# A helical minibinder against a DUF3558 protein

A methionine on a short helix marks one end of the binding site on this target, a DUF3558 domain-containing protein from Pseudonocardiaceae. From there the site ran across a face of strands and their bordering loops, which a 72-residue minibinder covered with its second and third helices. All structures and binding effects here were predicted from model-generated interfaces, and none was measured.

Target: MDGRLRRTAPLAALVAGVFLLSACGGGDAASEETSKRLPEGNDACELLEQGAAATALGVSDVEVTPSGFQCDFRAVDGFAGANVIRGQAMDAMATGEEVDLEGTPGTRLEGAGESSCGVGVTLDPDDEAQQFAVIANSDTSDDAKDPCTLSDDVAQAVLNGLPE

Starting binder: SKLVEALKELLKIAKEMGPKISPEIVQEEFATLFLALLKEIKNAKKNKKELKKQAVSLQVEYQWYQHEAYRR

Folding the sequences together gives this model.
């Protein structure tokens, strides 16, 4: 009787194995959505057009400040902004729960505080250059857009601009 | 971590100096140390989660510094 428990013949064992593999398959969603790729190089400002950044931040215009693998997009009027960061080691900041970016899995970045929020995105787990992060801060007004919404909307704008 | 302390000290000095230090210099130094910190975190065997949160916090602090510096 005990020899049968190590077989896959019992219906309960087959069902549990299949469902457990599917439940543990967070990478399955990432794999299906990883057809998008960052352009070659390490210039983060290439990842997002100035107008798309302004739209994602919900502001009329942004100032763009390049810094190689980082690029700051900052409201001309107000304090809202986001920094797009790309390249190797960006997954080092990933500590939080999964974030859904319209089918692309991201990861919450913890430690940002109350007026800021971040999200990390790995496009190809086999290529360390194929990852980026966004860390955004809200404006100081009572009507300010939520900083996690800002970071996620900017990350989505990056994704929307990428070739497949 | 020595890199966390170095980044904290860089940002403290940059804020204290205000217009006396070039924001481009602060940017270059921060980027160098920050990338090194991220690589240290990937290799860390202890306190990894705390280091990750500190890295995010330092990036947030840098972004605030950058905003203030480029508006003056």
């Amino acid at each position: 009787m005990d020899g049968r428990l190590r077989r896959t013949a019992p219906l309960a064992a087959l069902v549990a194995g299949v469902f457990l593999l599917s439940a543990c398959g967070g990478g399955d969603a990432a794999s299906e959505e990883t057809s998008k790729r960052l352009p070659e190089g390490n210039d983060a400002c290439e990842l997002l057009e100035q107008g798309a950044a302004a739209t994602a931040l919900g502001v009329s215009d942004v100032e763009v400040t390049p810094s190689g693998f980082q690029c700051d997009f900052r409201a001309v009027d107000g304090f809202a902004g986001a920094n797009v960061i790309r390249g190797q080691a960006m997954d080092a900041m990933a500590t939080g729960e999964e974030v859904d970016l319209e089918g692309t899995p991201g990861t919450r970045l913890e430690g940002a505080g109350e007026s800021s929020c971040g999200v990390g995105v790995t496009l190809d787990p086999d290529d360390e250059a194929q990852q980026f992060a966004v860390i955004a801060n809200s404006d100081t007004s009572d009507d300010a857009k939520d900083p996690c919404t800002l970071s996620d909307d900017v990350a989505q704008a990056v994704l929307n601009g990428l070739p497949e | 971590s020595k890199l966390v302390e170095a980044l904290k000290e860089l940002l403290k000095i940059a804020k204290e100096m205000g217009p006396k230090i070039s924001p481009e210099i602060v940017q270059e130094e921060f980027a160098t140390l920050f990338l090194a910190l991220l690589k240290e975190i990937k290799n860390a065997k202890k306190n990894k989660k705390e280091l990750k949160k500190q890295a995010v916090s330092l990036q947030v602090e840098y972004q605030w510094y950058q905003h203030e510096a480029y508006r003056r």

A script chose the mutations, always in the binder. Each mutant was made from, and compared with, the best design up to that point, called the working design.

## The strand face and its neighboring loops

F30Y+Q66F changed two marginal contacts: binder F30 grazed the target's Q70, and Q66 grazed its T65, D72 and N83. Given this pair, the model expected essentially unaltered binding, and the starting design stayed. Y30 remained marginal, while F66 packed against the target's T65 and S67. Other packing came and went along the helices, so gains and losses may have cancelled.

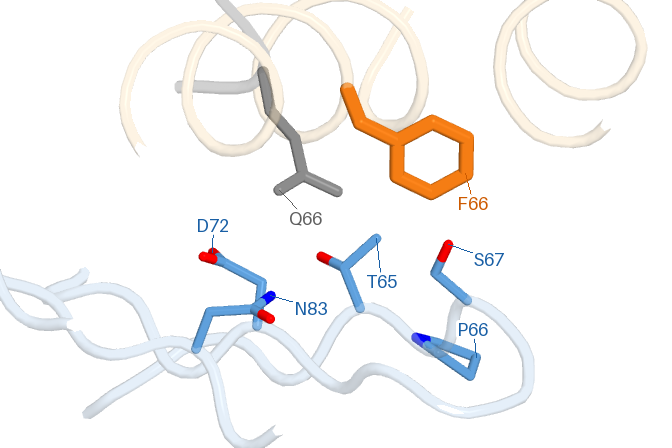
Q66F near the target's T65, S67, D72 and N83, with the old side chain gray, the new one orange and target residues blue. These views use one predicted model apiece and draw its polar contacts as dashes; the text follows the consensus of the predictions, so the two can differ.

In A31R+Q63M+R71V, binder A31 had rested on the target's F69, Q63 had packed on its N83 and I135 and hydrogen-bonded to the I135 backbone, and R71 had bonded to the backbone of its G78. The mutant was predicted to engage the target far less strongly than the working design. R31 and M63 kept the packing, but both backbone bonds disappeared, as did binder K42's salt bridge to the target's D91. Methionine and valine cannot donate side-chain hydrogen bonds, which may explain part of the loss.

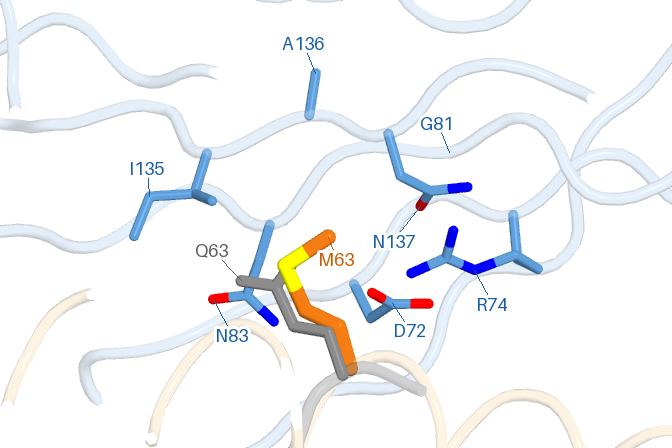
Q63M beside the target's N83, I135 and N137.

Q59F+Y62F altered helix 3, where Q59 had hydrogen-bonded to the target's Q70 and packed on its I85 and I135, and Y62 had lacked a steady contact. Next to the working design, this mutant was predicted to bind better, and it took over. F59 covered the target's Q70, N83, I85 and I135, while F62 packed on Q70 and binder Q66 bonded to it. Fuller coverage of the strands probably helped, though the two mutations' shares could not be separated.

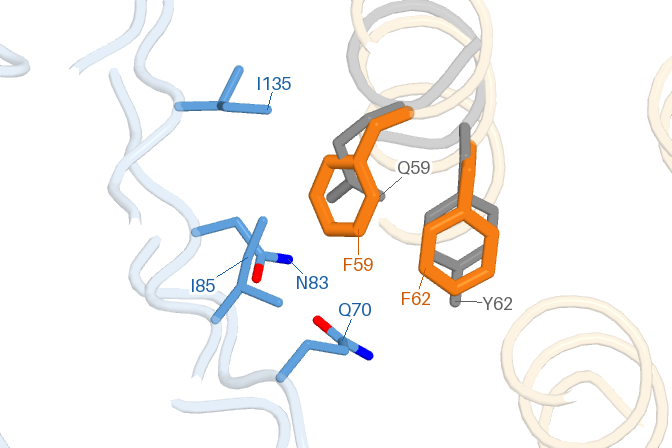
Q59F and Y62F against the target's Q70, N83, I85 and I135.

N47G+F59Q replaced a loop residue with no steady contact and the ring that now covered the strands. As modeled, it appeared to impair binding, and it was dropped. Q59 recovered its original contacts, but binder F62 and Q66 both lost hold of the target's Q70. The ring may have supported its neighbors in this setting, although a more flexible glycine loop could also have cost something.

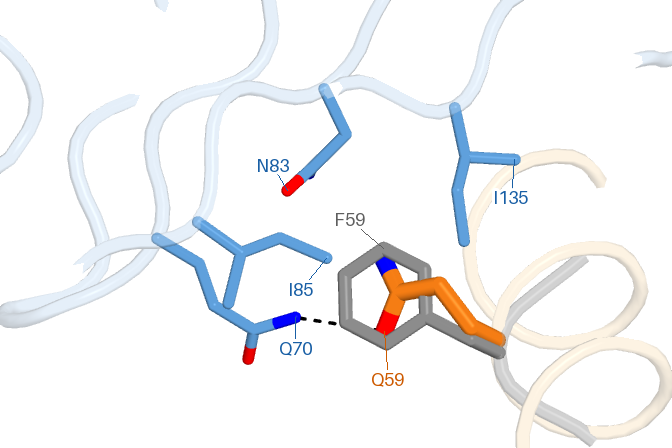
F59Q beside the target's Q70, N83, I85 and I135.

A31N+E61D changed the alanine on the target's F69 and a glutamate without steady contact. The predicted interface was plausibly as stable as before, so the working design stayed. N31 kept the packing and added hydrogen bonds to the target's S67 and Q70, while D61 stayed clear. Binder F34 and W64 lost their packing on the target's F69 and F79, respectively, perhaps offsetting the new bonds.

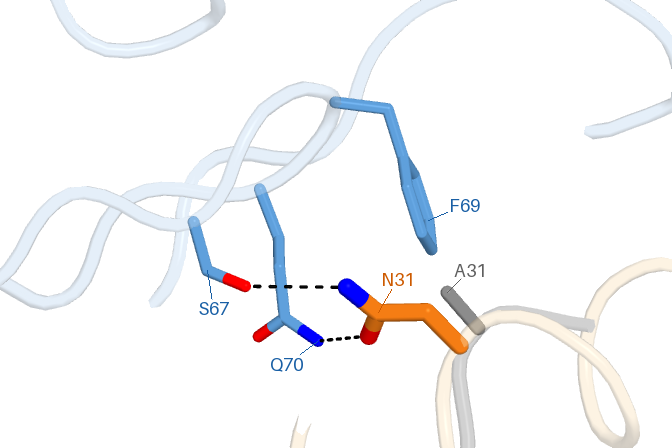
A31N among the target's S67, F69 and Q70.

In A55S+F62W, binder A55 had only brushed the target's M93, and F62 had packed on its Q70. Given these mutations, the model expected greatly diminished binding. S55 still brushed M93, W62 scarcely reached the target's Q70 and N83, and binder Q66 lost its bond to Q70. The larger indole may have fitted poorly, or serine may have weakened the helix.

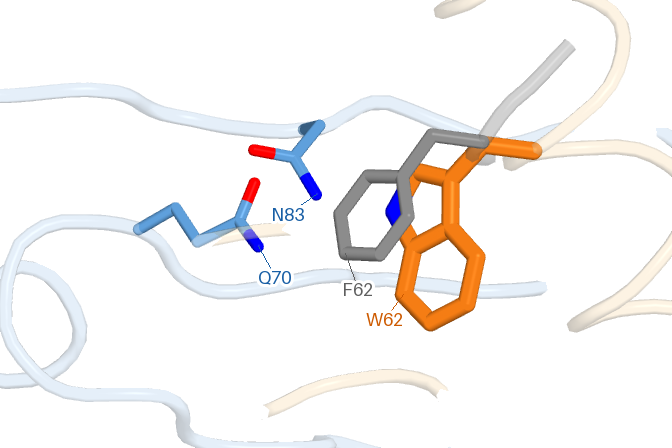
F62W near the target's Q70 and N83.

## From the methionine patch to the binder's outer surface

L35I+V56I involved binder L35, which lay on the target's F69, and V56, which sat against its M93, E110, G111 and A112. The mutant was predicted to engage the target far more weakly than the working design. The model could not place it reliably, so its contacts were unknown. An extra carbon at 56 might crowd a snug site, but the altered branching at 35 could also have mattered.

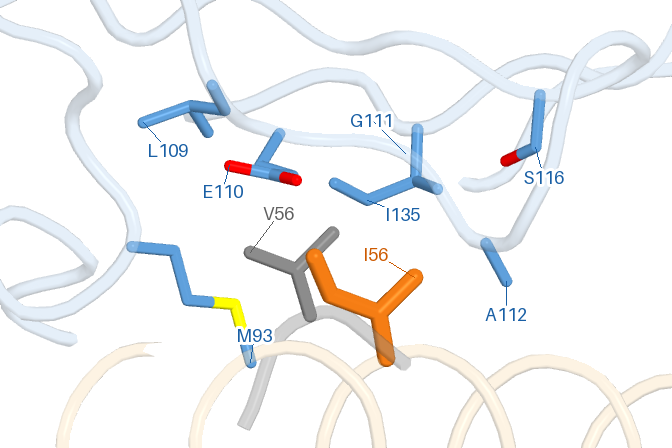
V56I near the target's M93, E110, G111 and A112.

L35H+K52W changed the same leucine along with binder K52, which had lain along the target's A92, M93 and A94 and bonded to the A94 backbone. Next to the working design, its predicted binding was much worse, and no trustworthy pose emerged. Tryptophan would struggle to copy lysine's slender reach to a backbone carbonyl, and histidine would offer the target's F69 a more polar partner.

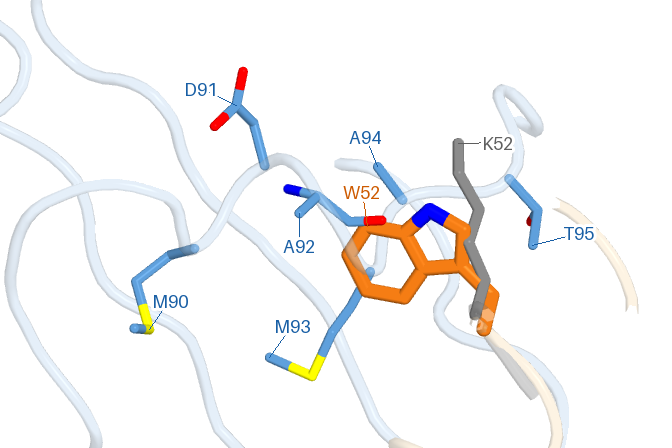
K52W by the target's A92, M93, A94 and T95, with the mutant laid onto the earlier design's pose.

In E29I+Q66M, binder E29 had made no steady contact, and Q66 had hydrogen-bonded to the target's Q70. As modeled, the pair appeared to impair binding severely. Neither new side chain held the target, and binder F34 and W64 slipped off its F69 and F79. Losing the amide may have mattered more now that it had a bonding partner, which it had lacked when Q66F was tried.

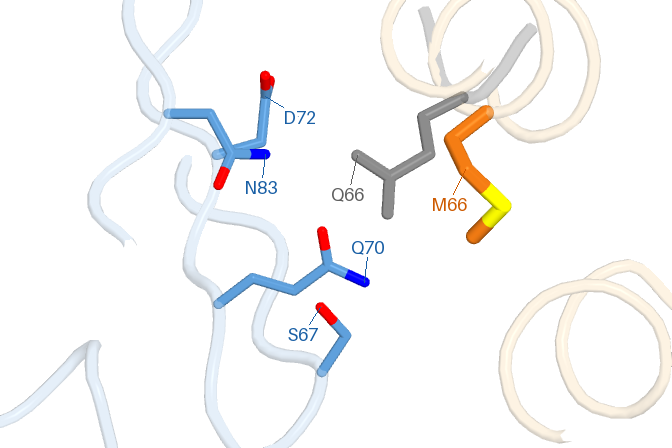
Q66M near the target's S67, Q70, D72 and N83.

A31N+F59Q+E68A revisited the alanine on the target's F69 and the ring over its strands, and replaced a glutamate with no steady contact. The predicted interface was plausibly more stable, and this became the working design. N31 bonded to the target's S67 and Q70, this time including the S67 backbone. Q59 bonded to Q70 again, binder Q66 switched to the target's N83, and K39 reached its Q88. Neither A31N nor F59Q had brought a gain in its earlier pairing, so the amides may have worked as a network. A68 made no steady contact but could have helped by favoring the helix or removing negative charge.

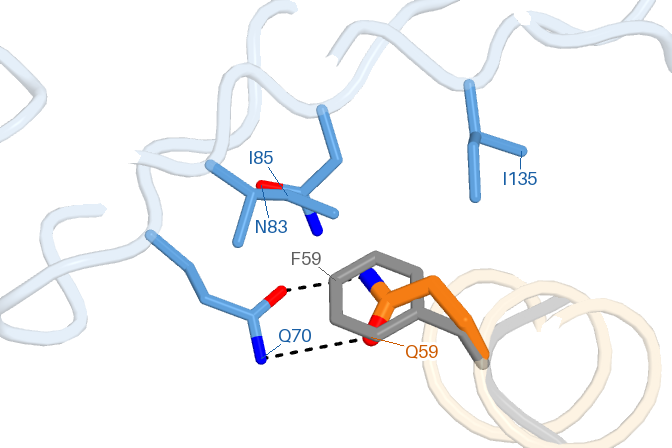
F59Q facing the target's Q70, N83, I85 and I135.

V56Q+Q59I replaced the valine between the target's M93 and its E110–A112 loop, and the glutamine bonded to its Q70. Given both, the model expected sharply diminished binding and found no dependable pose. Glutamine would bring a longer, polar chain into the valine's close packing, while isoleucine would supply neither an amide nor a broad ring at 59.

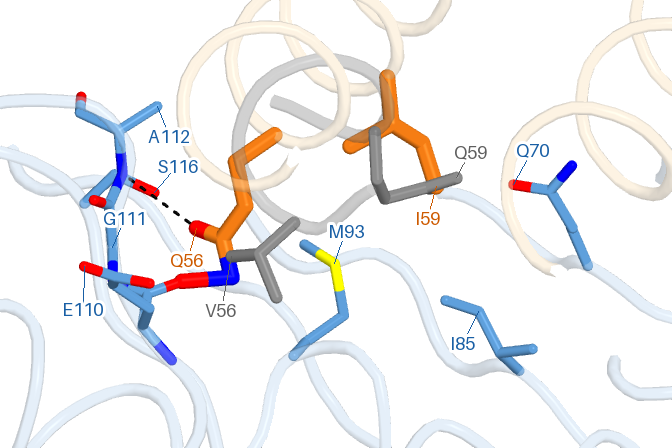
V56Q and Q59I near the target's Q70, I85, M93 and E110–A112.

K12R+E29K changed residues in helices 1 and 2 that had no steady contact with the target. The mutant was predicted to engage the target more strongly than the working design, and it was carried forward. Neither new residue gained a steady contact, so the contacts did not explain the result. A more positive binder might suit this acidic target at longer range.

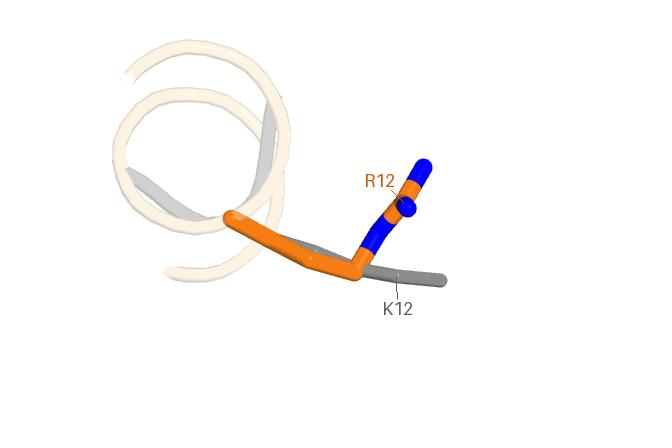
K12R, with no target residue close enough to be drawn.

## The target's short helix and the loops around the site

In L38Y+R71V, binder L38 had nestled among the target's A89, M90, A92 and M93. R71 by now formed a salt bridge with the target's E63 and bonded to the backbone of its A75 and V76. Next to the working design, the mutant was predicted to bind far worse. Y38 moved toward the target's Q88, D91 and A92 and bonded to its E128, while binder K42 lost its bridge to D91. V71 only packed on the target's R74. Both ends of the interface thus gave up well-matched contacts, and either loss could have been costly.

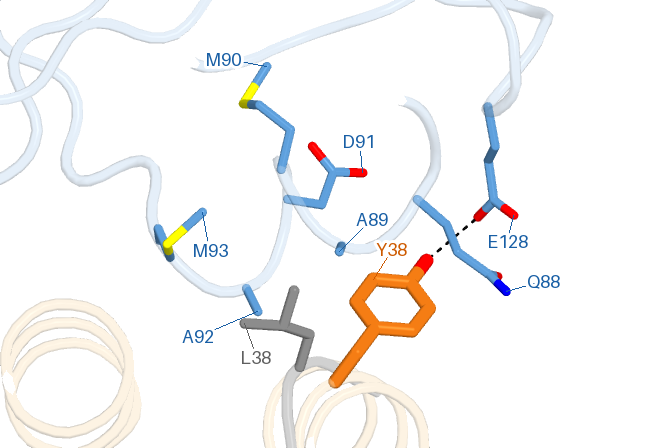
L38Y near the target's Q88–M93 stretch and E128.

F34W+V56S changed two binder residues that packed on the target's M93, with V56 also touching its E110–A112 loop. As modeled, it appeared to impair binding greatly, and the pose was uncertain. Serine would leave less nonpolar surface against the methionine, and tryptophan might crowd it.

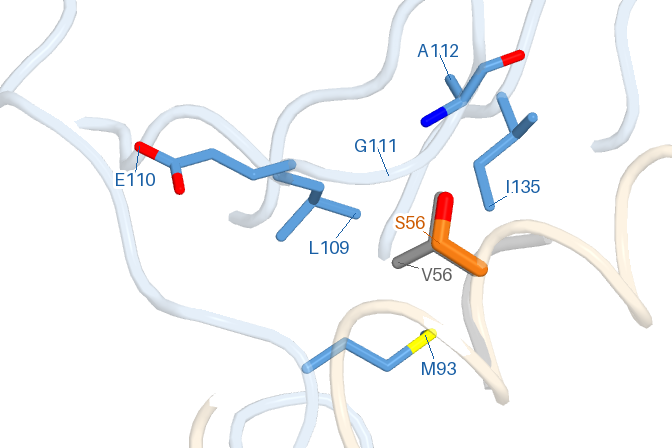
V56S near the target's M93 and E110–A112, with the mutant laid onto the earlier design's pose.

In K42Y+K53R, binder K42 had packed on the target's A89 and A92 and paired with its D91, while K53 had lain on its E110 and G111. The predicted interface was plausibly far less stable. The binder took a different pose, with Y42 out of steady contact and R53 bridging to the target's E63. Losing the charge pair with D91 may have helped dislodge it.

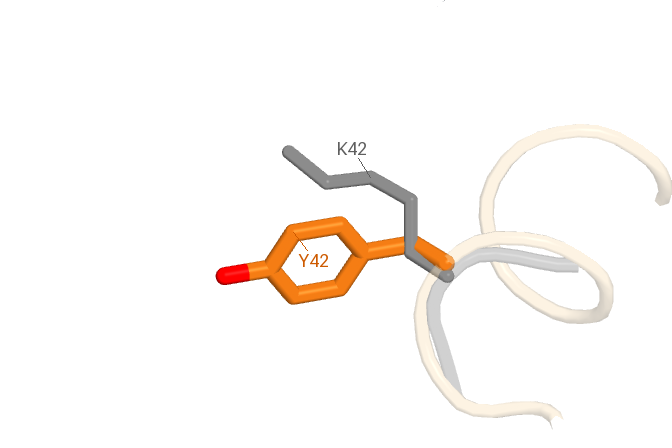
K42Y with the old binder laid onto the new pose, where no target residue is close enough to be drawn.

K53H+V60E replaced that same K53 and the valine packed on the target's A112 and S116. Given this pair, the model expected much diminished binding, without settling on a pose. Burying a carboxylate in the valine's place would probably be costly, and histidine would lose most of lysine's charge beside the target's E110.

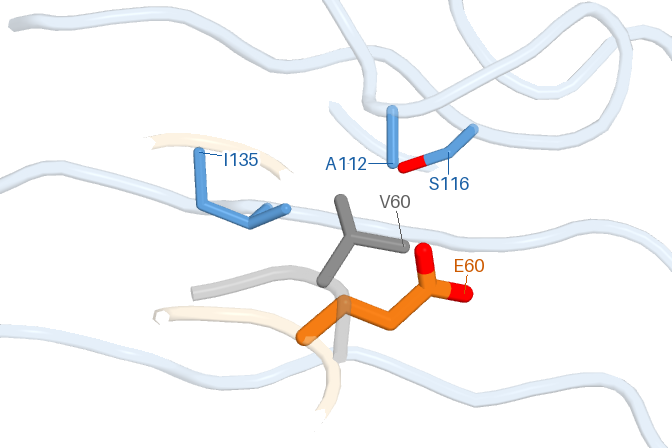
V60E near the target's A112, S116 and I135.

V56Y+Q63F+W64N changed the valine against the target's M93, the glutamine bonded to its I135 backbone, and the tryptophan on its F79 and N137. The mutant was predicted to engage the target far less strongly than the working design, and its placement was unreliable. Crowding at 56, a lost hydrogen bond at 63 and lost aromatic packing at 64 were all possible causes.

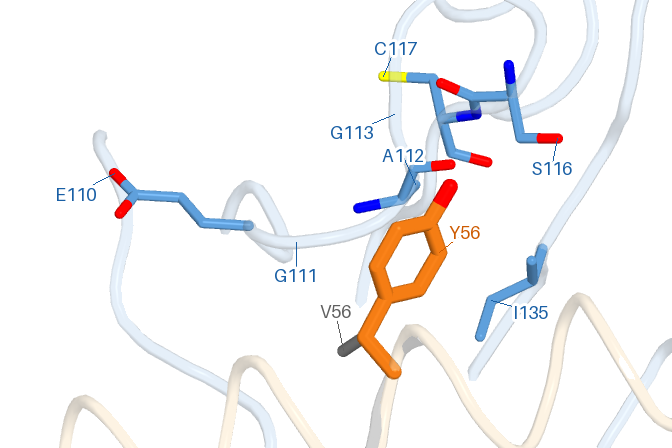
V56Y near the target's E110–G113, S116 and I135, with the mutant laid onto the earlier design's pose.

K42Y+F62A removed the lysine paired with the target's D91 and the ring on its Q70. Next to the working design, predicted binding was far worse, with no convincing pose. Tyrosine could not form the salt bridge, and alanine would probably be too short to cover Q70.

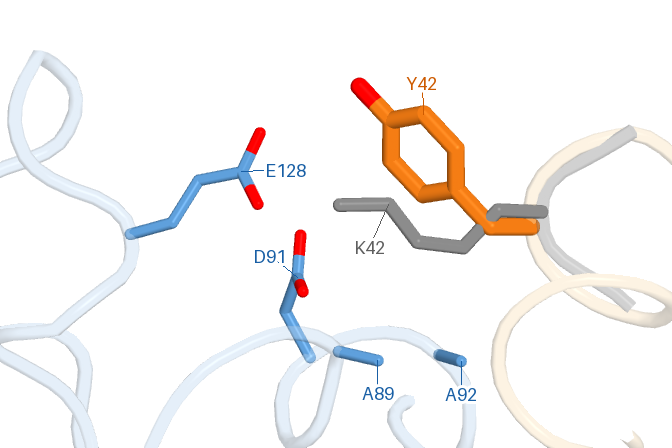
K42Y near the target's A89, D91, A92 and E128, with the mutant laid onto the earlier design's pose.

## The whole interface

The best design overall was the K12R+E29K mutant, which differed from the start by K12R+E29K+A31N+Y62F+E68A. It was predicted to bind far better than the starting binder, with a confidently modeled interface.

Final binder: SKLVEALKELLRIAKEMGPKISPEIVQEKFNTLFLALLKEIKNAKKNKKELKKQAVSLQVEFQWYQHAAYRR

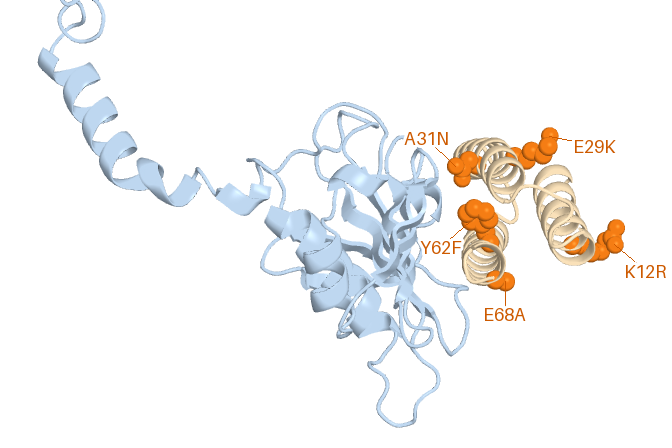
The final complex, with the target pale blue, the binder pale orange and side chains that differ from the start as orange spheres.

Because mutations always came in groups, preferences at single positions remain inferences. Around the target's M93, the predictions favored nonpolar packing from binder F34, L38 and V56, with V60 alongside on the target's A112. Every mutant that replaced V56, whether with something larger, smaller or more polar, fared far worse. At the rim, the favored design kept binder K42 for the target's D91, K52 for its A94 backbone and K53 beside its E110.

Across the strands, the predictions favored amides at binder positions 31, 63 and 66, bonding to the target's S67 and Q70, I135 backbone and N83, respectively. Position 59 accepted glutamine or phenylalanine, depending on its neighbors. Binder L35, F62 and W64 covered the target's F69, Q70 and F79, and R71 held the far end at its E63. Added positive charge away from the interface may also help. The predictions argued against extra bulk around the methionine, an acid at binder position 60, a much larger or smaller side chain at 62, and trading well-paired charges or amides for nonpolar groups that merely touch the target.